Client: What surface of the target, a mitomycin resistance protein from Cyanophyceae, does the binder cover?

Consultant: A patch of helices and loops that mixes aromatic, acidic and basic side chains. All structures and outcomes here are computed predictions, not measurements.

Client: The target sequence is: MQKPLNEVKKLEDLPNIGKAISADLRSIGIDSPNQLKLREPLDIFNELASVMWHRHDPCLLDSLISAKRFLNGEAAQPWWHYTDERRILLKSYAKEKRNIEI

The starting design, a 90-residue minibinder, is: SRRRRRRFAERMGDLQDYGDDEWDEFLDHMEKEVEEAESPEDLDELEFMLEMLEYMYDEYRDKMSDKNRRRFRRLIRRARRAIRRLRRMQ

What happens with R7Y+H29F?

Consultant: Predicted binding is essentially unchanged, so the starting design remains the running best. In the binder's first helix, Y7 gives up a salt bridge to target D24 but hydrogen-bonds to D57 and lies against W53 and H54. In the second helix, F29 keeps target W80 but loses the histidine's hydrogen bond to T83. Gains and losses may cancel.

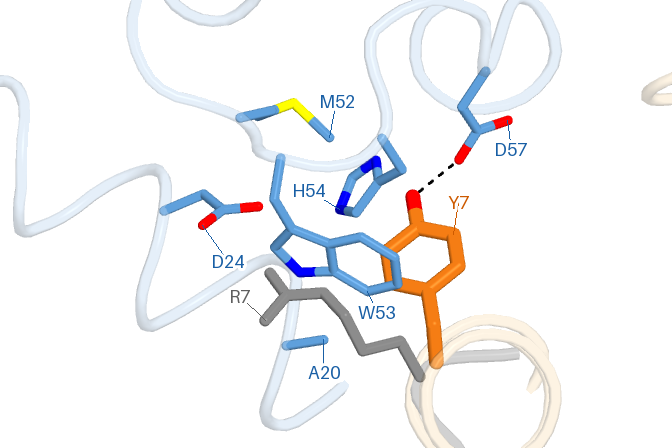
R7Y near target A20, D24, H54 and D57, with the old side chain gray, the new one orange and target residues blue. Throughout, dashed lines are the polar contacts of just the one model drawn; the text counts only contacts that most of the models share.

Client: How about E25D+F48W?

Consultant: Predicted binding is improved, and this becomes the running best. In the second helix, E25 only grazes target W80 and H81, whereas the shorter D25 hydrogen-bonds to both. In the third, W48 keeps target D57 and P58 and trades C59 for R55. Either the better-placed carboxylate or the broader ring could be responsible.

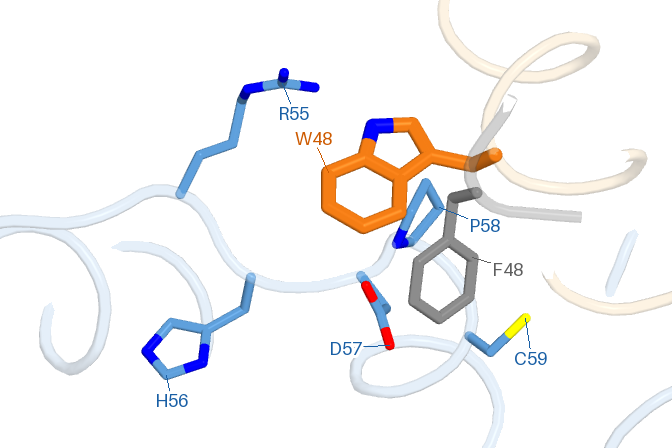
F48W beside target R55, D57, P58 and C59.

Client: What does Y18F+D42N do to that design?

Consultant: The calculation disfavors it. Binder loop residue 18 rests on target W80 with or without its hydroxyl. In the third helix, N42 loses the aspartate's faint contact with target R87 and K91. Removing negative charge near them might matter, but such small contact changes explain little.

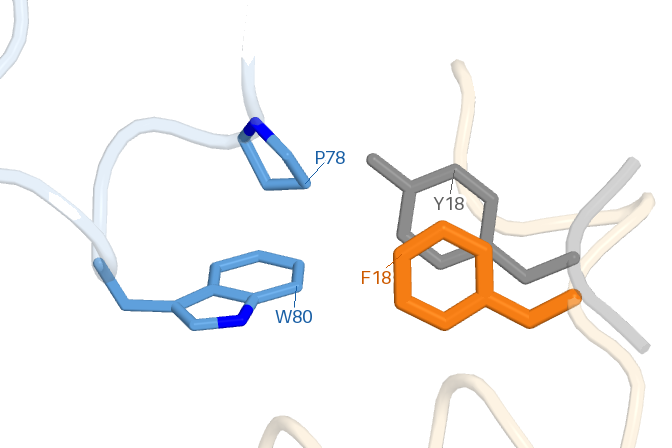
Y18F with target P78 and W80.

Client: And E33K+E36M, in the second helix?

Consultant: The modelled interaction gets weaker. Both glutamates form salt bridges with target R87, despite the acidic D84 nearby. M36 makes no lasting contact, and K33 brings positive charge up to target R86 and R87. The likely cost is exchanging attraction for repulsion.

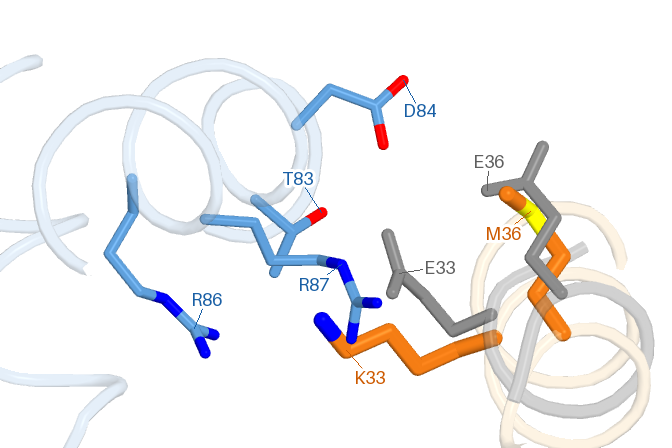
E33K and E36M with target T83, D84, R86 and R87.

Client: What about F26W+E45W?

Consultant: That is a large predicted loss, with no reliable placement of the binder. In the running best, second-helix F26 sits against target W79 and W80, while third-helix E45 touches P58 and pairs with R86. Tryptophan removes that charge and adds bulk at both sites, but the new contacts cannot be judged.

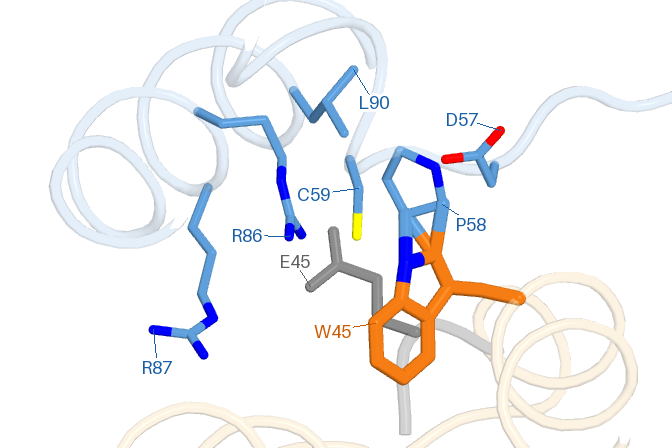
E45W with target P58, R86, R87 and their neighbours.

Client: How does F26S+E36P fare?

Consultant: It is predicted to destabilize the complex severely, and the binder's position is again uncertain. Serine removes the ring that meets target W79 and W80. Proline removes a salt bridge to target R87 and, lacking a backbone NH, may disrupt the second helix. Either could contribute.

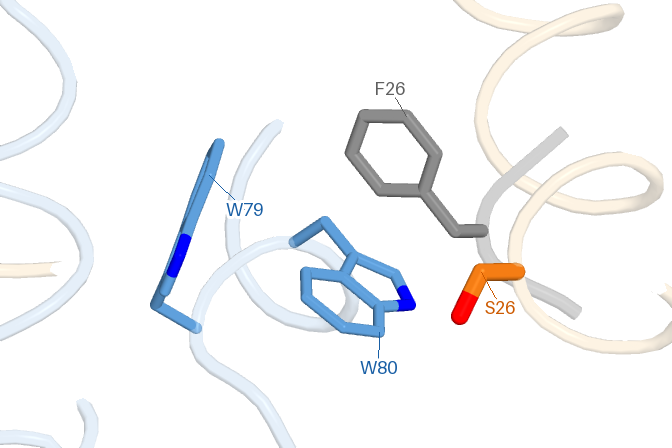
F26S near target W79 and W80, with the variant laid onto the earlier design's pose.

Client: And F26V+H29N?

Consultant: Predicted binding is reduced. V26 still reaches target W80 but not W79. N29 hydrogen-bonds to the W80 backbone and loses H81, while binder D25 loses its hydrogen bonds to W80 and H81. Smaller side chains probably cover this aromatic patch less well.

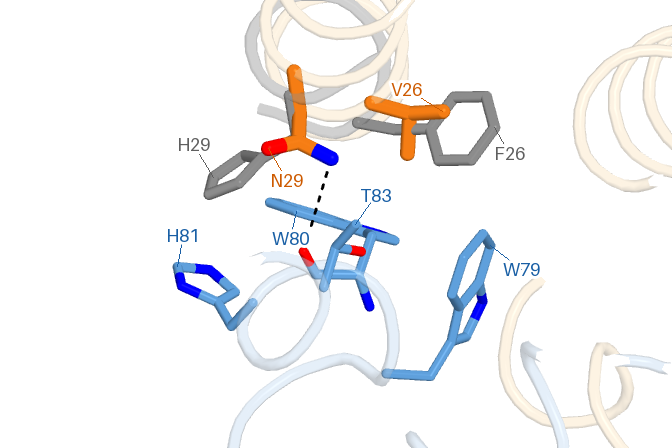
H29N and F26V with target W79, W80, H81 and T83.

Client: What comes of F8W+D25G?

Consultant: A predicted loss. In the binder's loop, F8 lies against target D57, but the larger W8 finds no stable contact. G25 has no side chain to hydrogen-bond with target W80 and H81, and glycine also tends to loosen a helix. Their separate costs are unknown.

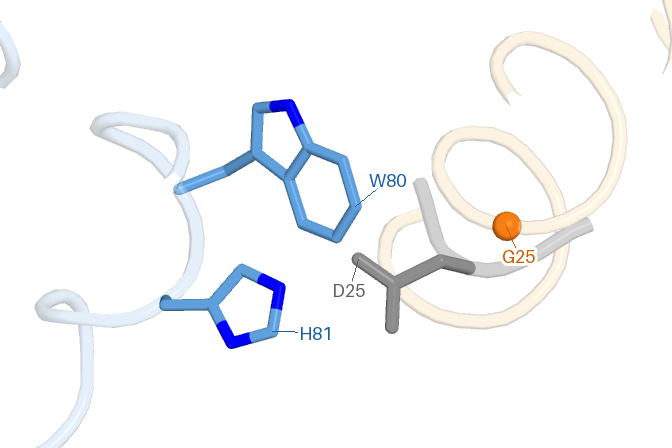
D25G beside target W80 and H81.

Client: What about F26W+D44N?

Consultant: This design is disfavored by the calculation. W26 touches target W80 but loses W79, and neighbouring binder D25 loses its hydrogen bonds, perhaps displaced by the bigger ring. Third-helix residue 44 stays peripheral, brushing target H56 instead of R55. A pose survives here, which suggests E45W contributes to the larger predicted loss with F26W+E45W.

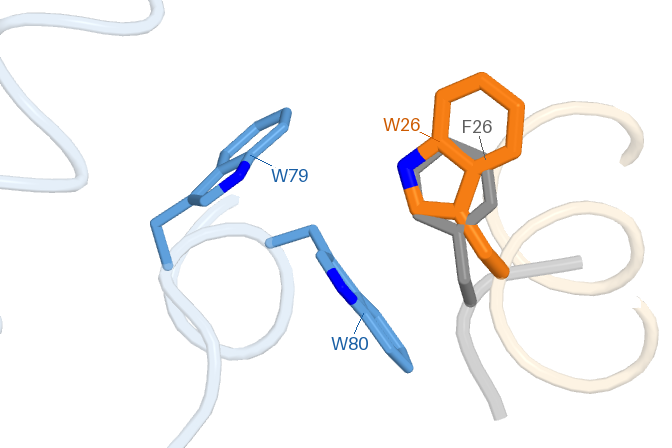
F26W with target W79 and W80.

Client: And E10L+W48L?

Consultant: The complex is predicted to be destabilized. In the binder's loop, E10 rests on target A20, which L10 merely skims. L48 retains target P58 but loses R55 and D57, consistent with a broad ring covering that stretch better. Both sites lose contact, so neither alone takes the blame.

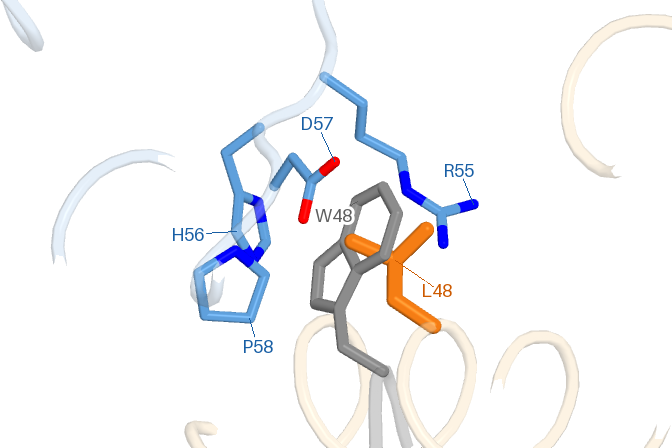
W48L with target R55, H56, D57 and P58.

Client: What happens with R7Y+M12E+F26Y+E45D?

Consultant: The modelled interaction gets much stronger, making this the running best. Y7 exchanges the salt bridge to target D24 for contact with A20 and R55 and a hydrogen bond to D57. In the loop, E12 hydrogen-bonds to target W79, which methionine simply leans on, and touches N16. Y26 keeps W80 but not W79. D45 keeps P58 and swaps the salt bridge to R86 for a hydrogen bond to H56.

Binder E10, though unedited, gains backbone hydrogen bonds to target K19 and A20 and a salt bridge to K19. The loop may be better seated, but no single edit can be credited.

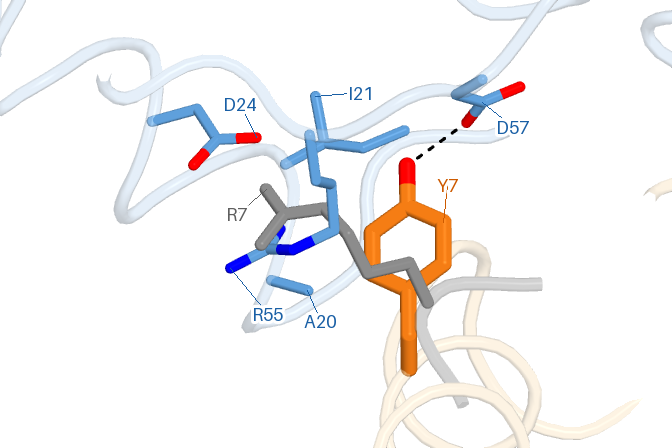
R7Y among target A20, I21, D24, R55 and D57.

Client: What does A9G+H29F add to that design?

Consultant: A predicted gain, so it becomes the running best. F29 keeps the histidine's contacts with target W80 and T83 and adds W79, plausibly because a nonpolar ring suits these tryptophans. Residue 9 has no steady target contact either way, though glycine may let the loop adjust. Binder R3 now reaches target M52 and H54, while Y7 leaves D57. H29F also belongs to the earlier pair with no predicted change, so its value may depend on context.

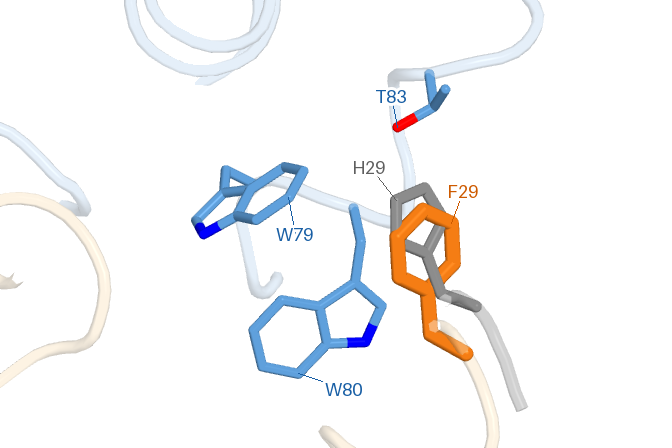
H29F with target W79, W80 and T83.

Client: How about E10D+M30F?

Consultant: Predicted binding is reduced, although both residues keep plenty of contact. D10 hydrogen-bonds to the target backbone from G18 to I21, but loses E10's backbone-to-backbone bond with G18. Second-helix F30 adds target W80 to methionine's contact with W79. Meanwhile, binder R11 loses target N16 and I21, and binder R6 loses A20. The shorter acid may pull the loop out of place.

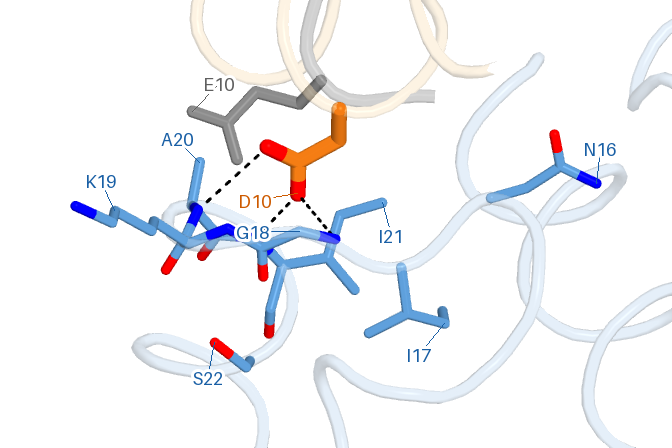
D10 replacing E10 beside the target stretch from N16 to S22.

Client: And R6K+Y7S+E12D+E33D?

Consultant: The modelled interaction gets far weaker. In the running best, first-helix R6 forms a salt bridge with target D24, and Y7 hydrogen-bonds to D24 while nestling among A20, I21, H56 and L60. K6 and S7 lose all of this. D12 no longer reaches target W79, though D33 keeps the salt bridge to R87. Shortened side chains apparently loosen the first helix and loop, and binder D25's renewed hydrogen bonds do not compensate.

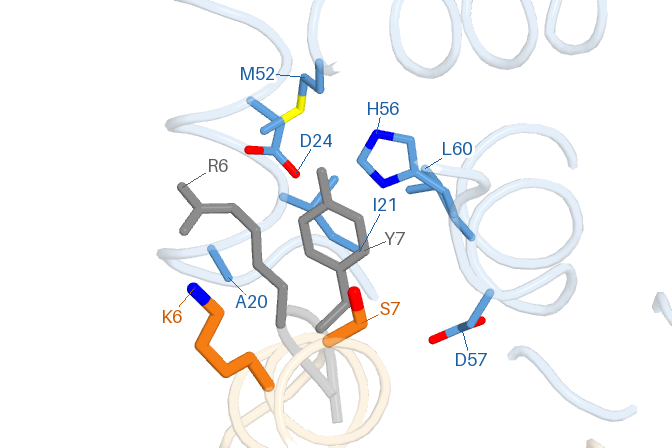
Y7S and R6K with target A20, I21, D24, H56 and L60.

Client: What about R11L+D25I+F29M+D45E?

Consultant: The calculation strongly disfavors it and finds no trustworthy pose. In the running best, loop residue R11 pairs with target D57 and touches N16, I21, C59, S63 and W79. Leucine lacks its charge and reach. F29M removes the ring on the target's tryptophans, D25I changes a marginal contact with W80, and D45E lengthens the acid paired with R86 and R87. R11L is a plausible cause, but it is not isolated.

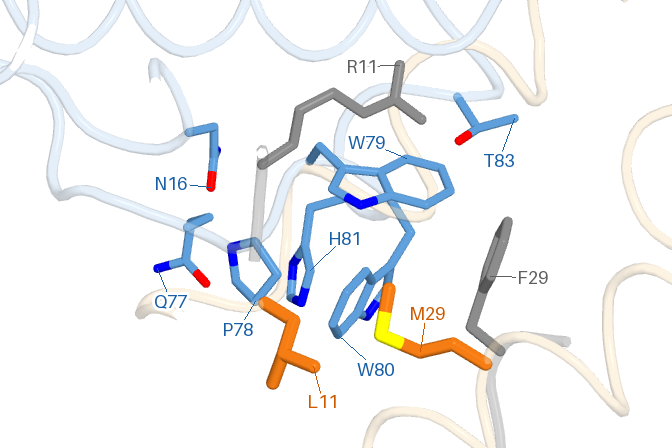
R11L and F29M near target N16, W79, W80 and T83, with the variant laid onto the earlier design's pose.

Client: And F8L+E10N?

Consultant: The predicted loss is large. L8 loses phenylalanine's contact with target D57. N10 still hydrogen-bonds to the target backbone at G18 and A20, but loses K19 and the backbone-to-backbone bond. As with E10D, binder R6 and R11 shed contacts too, suggesting that glutamate's length helps position the loop.

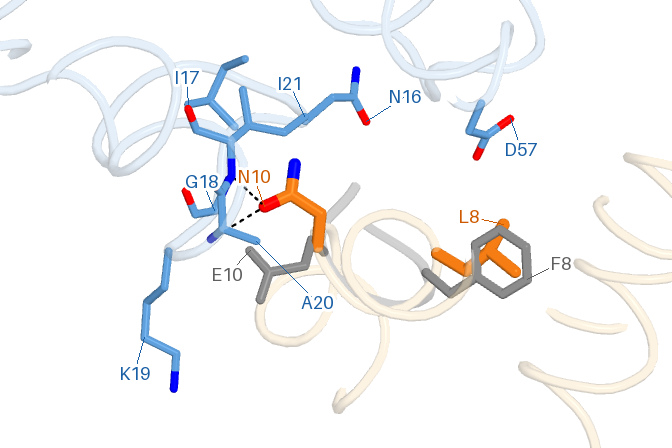
E10N and F8L with target G18, K19, A20, I21 and D57.

Client: Which design is best overall?

Consultant: The one carrying R7Y+A9G+M12E+E25D+F26Y+H29F+E45D+F48W. Its predicted binding is greatly improved over the start, and its modelled interface is confident.

Its sequence is: SRRRRRYFGEREGDLQDYGDDEWDDYLDFMEKEVEEAESPEDLDDLEWMLEMLEYMYDEYRDKMSDKNRRRFRRLIRRARRAIRRLRRMQ

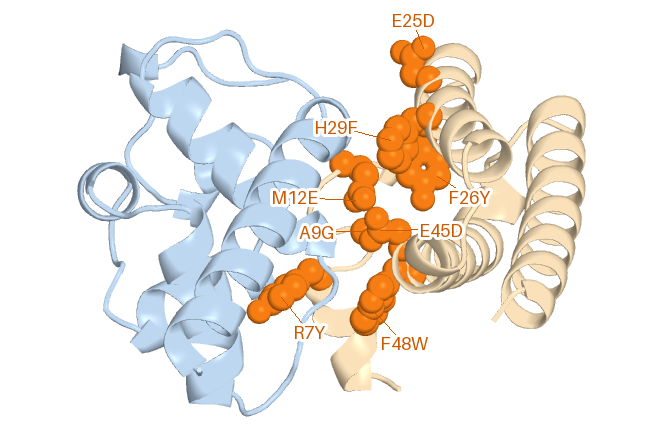
The whole final complex, with the target pale blue, the binder pale orange and side chains that differ from the start as orange spheres.

Client: What does this target want from a binder?

Consultant: The predictions favor a well-seated first helix and loop, though every design combines edits and individual preferences are inferred. Binder R6 and Y7 engage target A20 and D24, and F8 lies on D57. E10 meets the backbone from G18 to A20, R11 pairs with D57, and E12 hydrogen-bonds to W79.

Target W79 and W80 appear to suit medium-sized rings, binder Y26 and F29, supported by M30. Binder W48 supplies a broad ring against target H56, D57 and P58. Acids at binder positions 33 and 45 complement target R86 and R87.

The predictions argue against shortening binder residues 7, 10 or 12, replacing F8 or R11, using a small residue or tryptophan at 26, adding bulk at 45, putting proline in the second helix, or placing positive charge opposite target R86 and R87.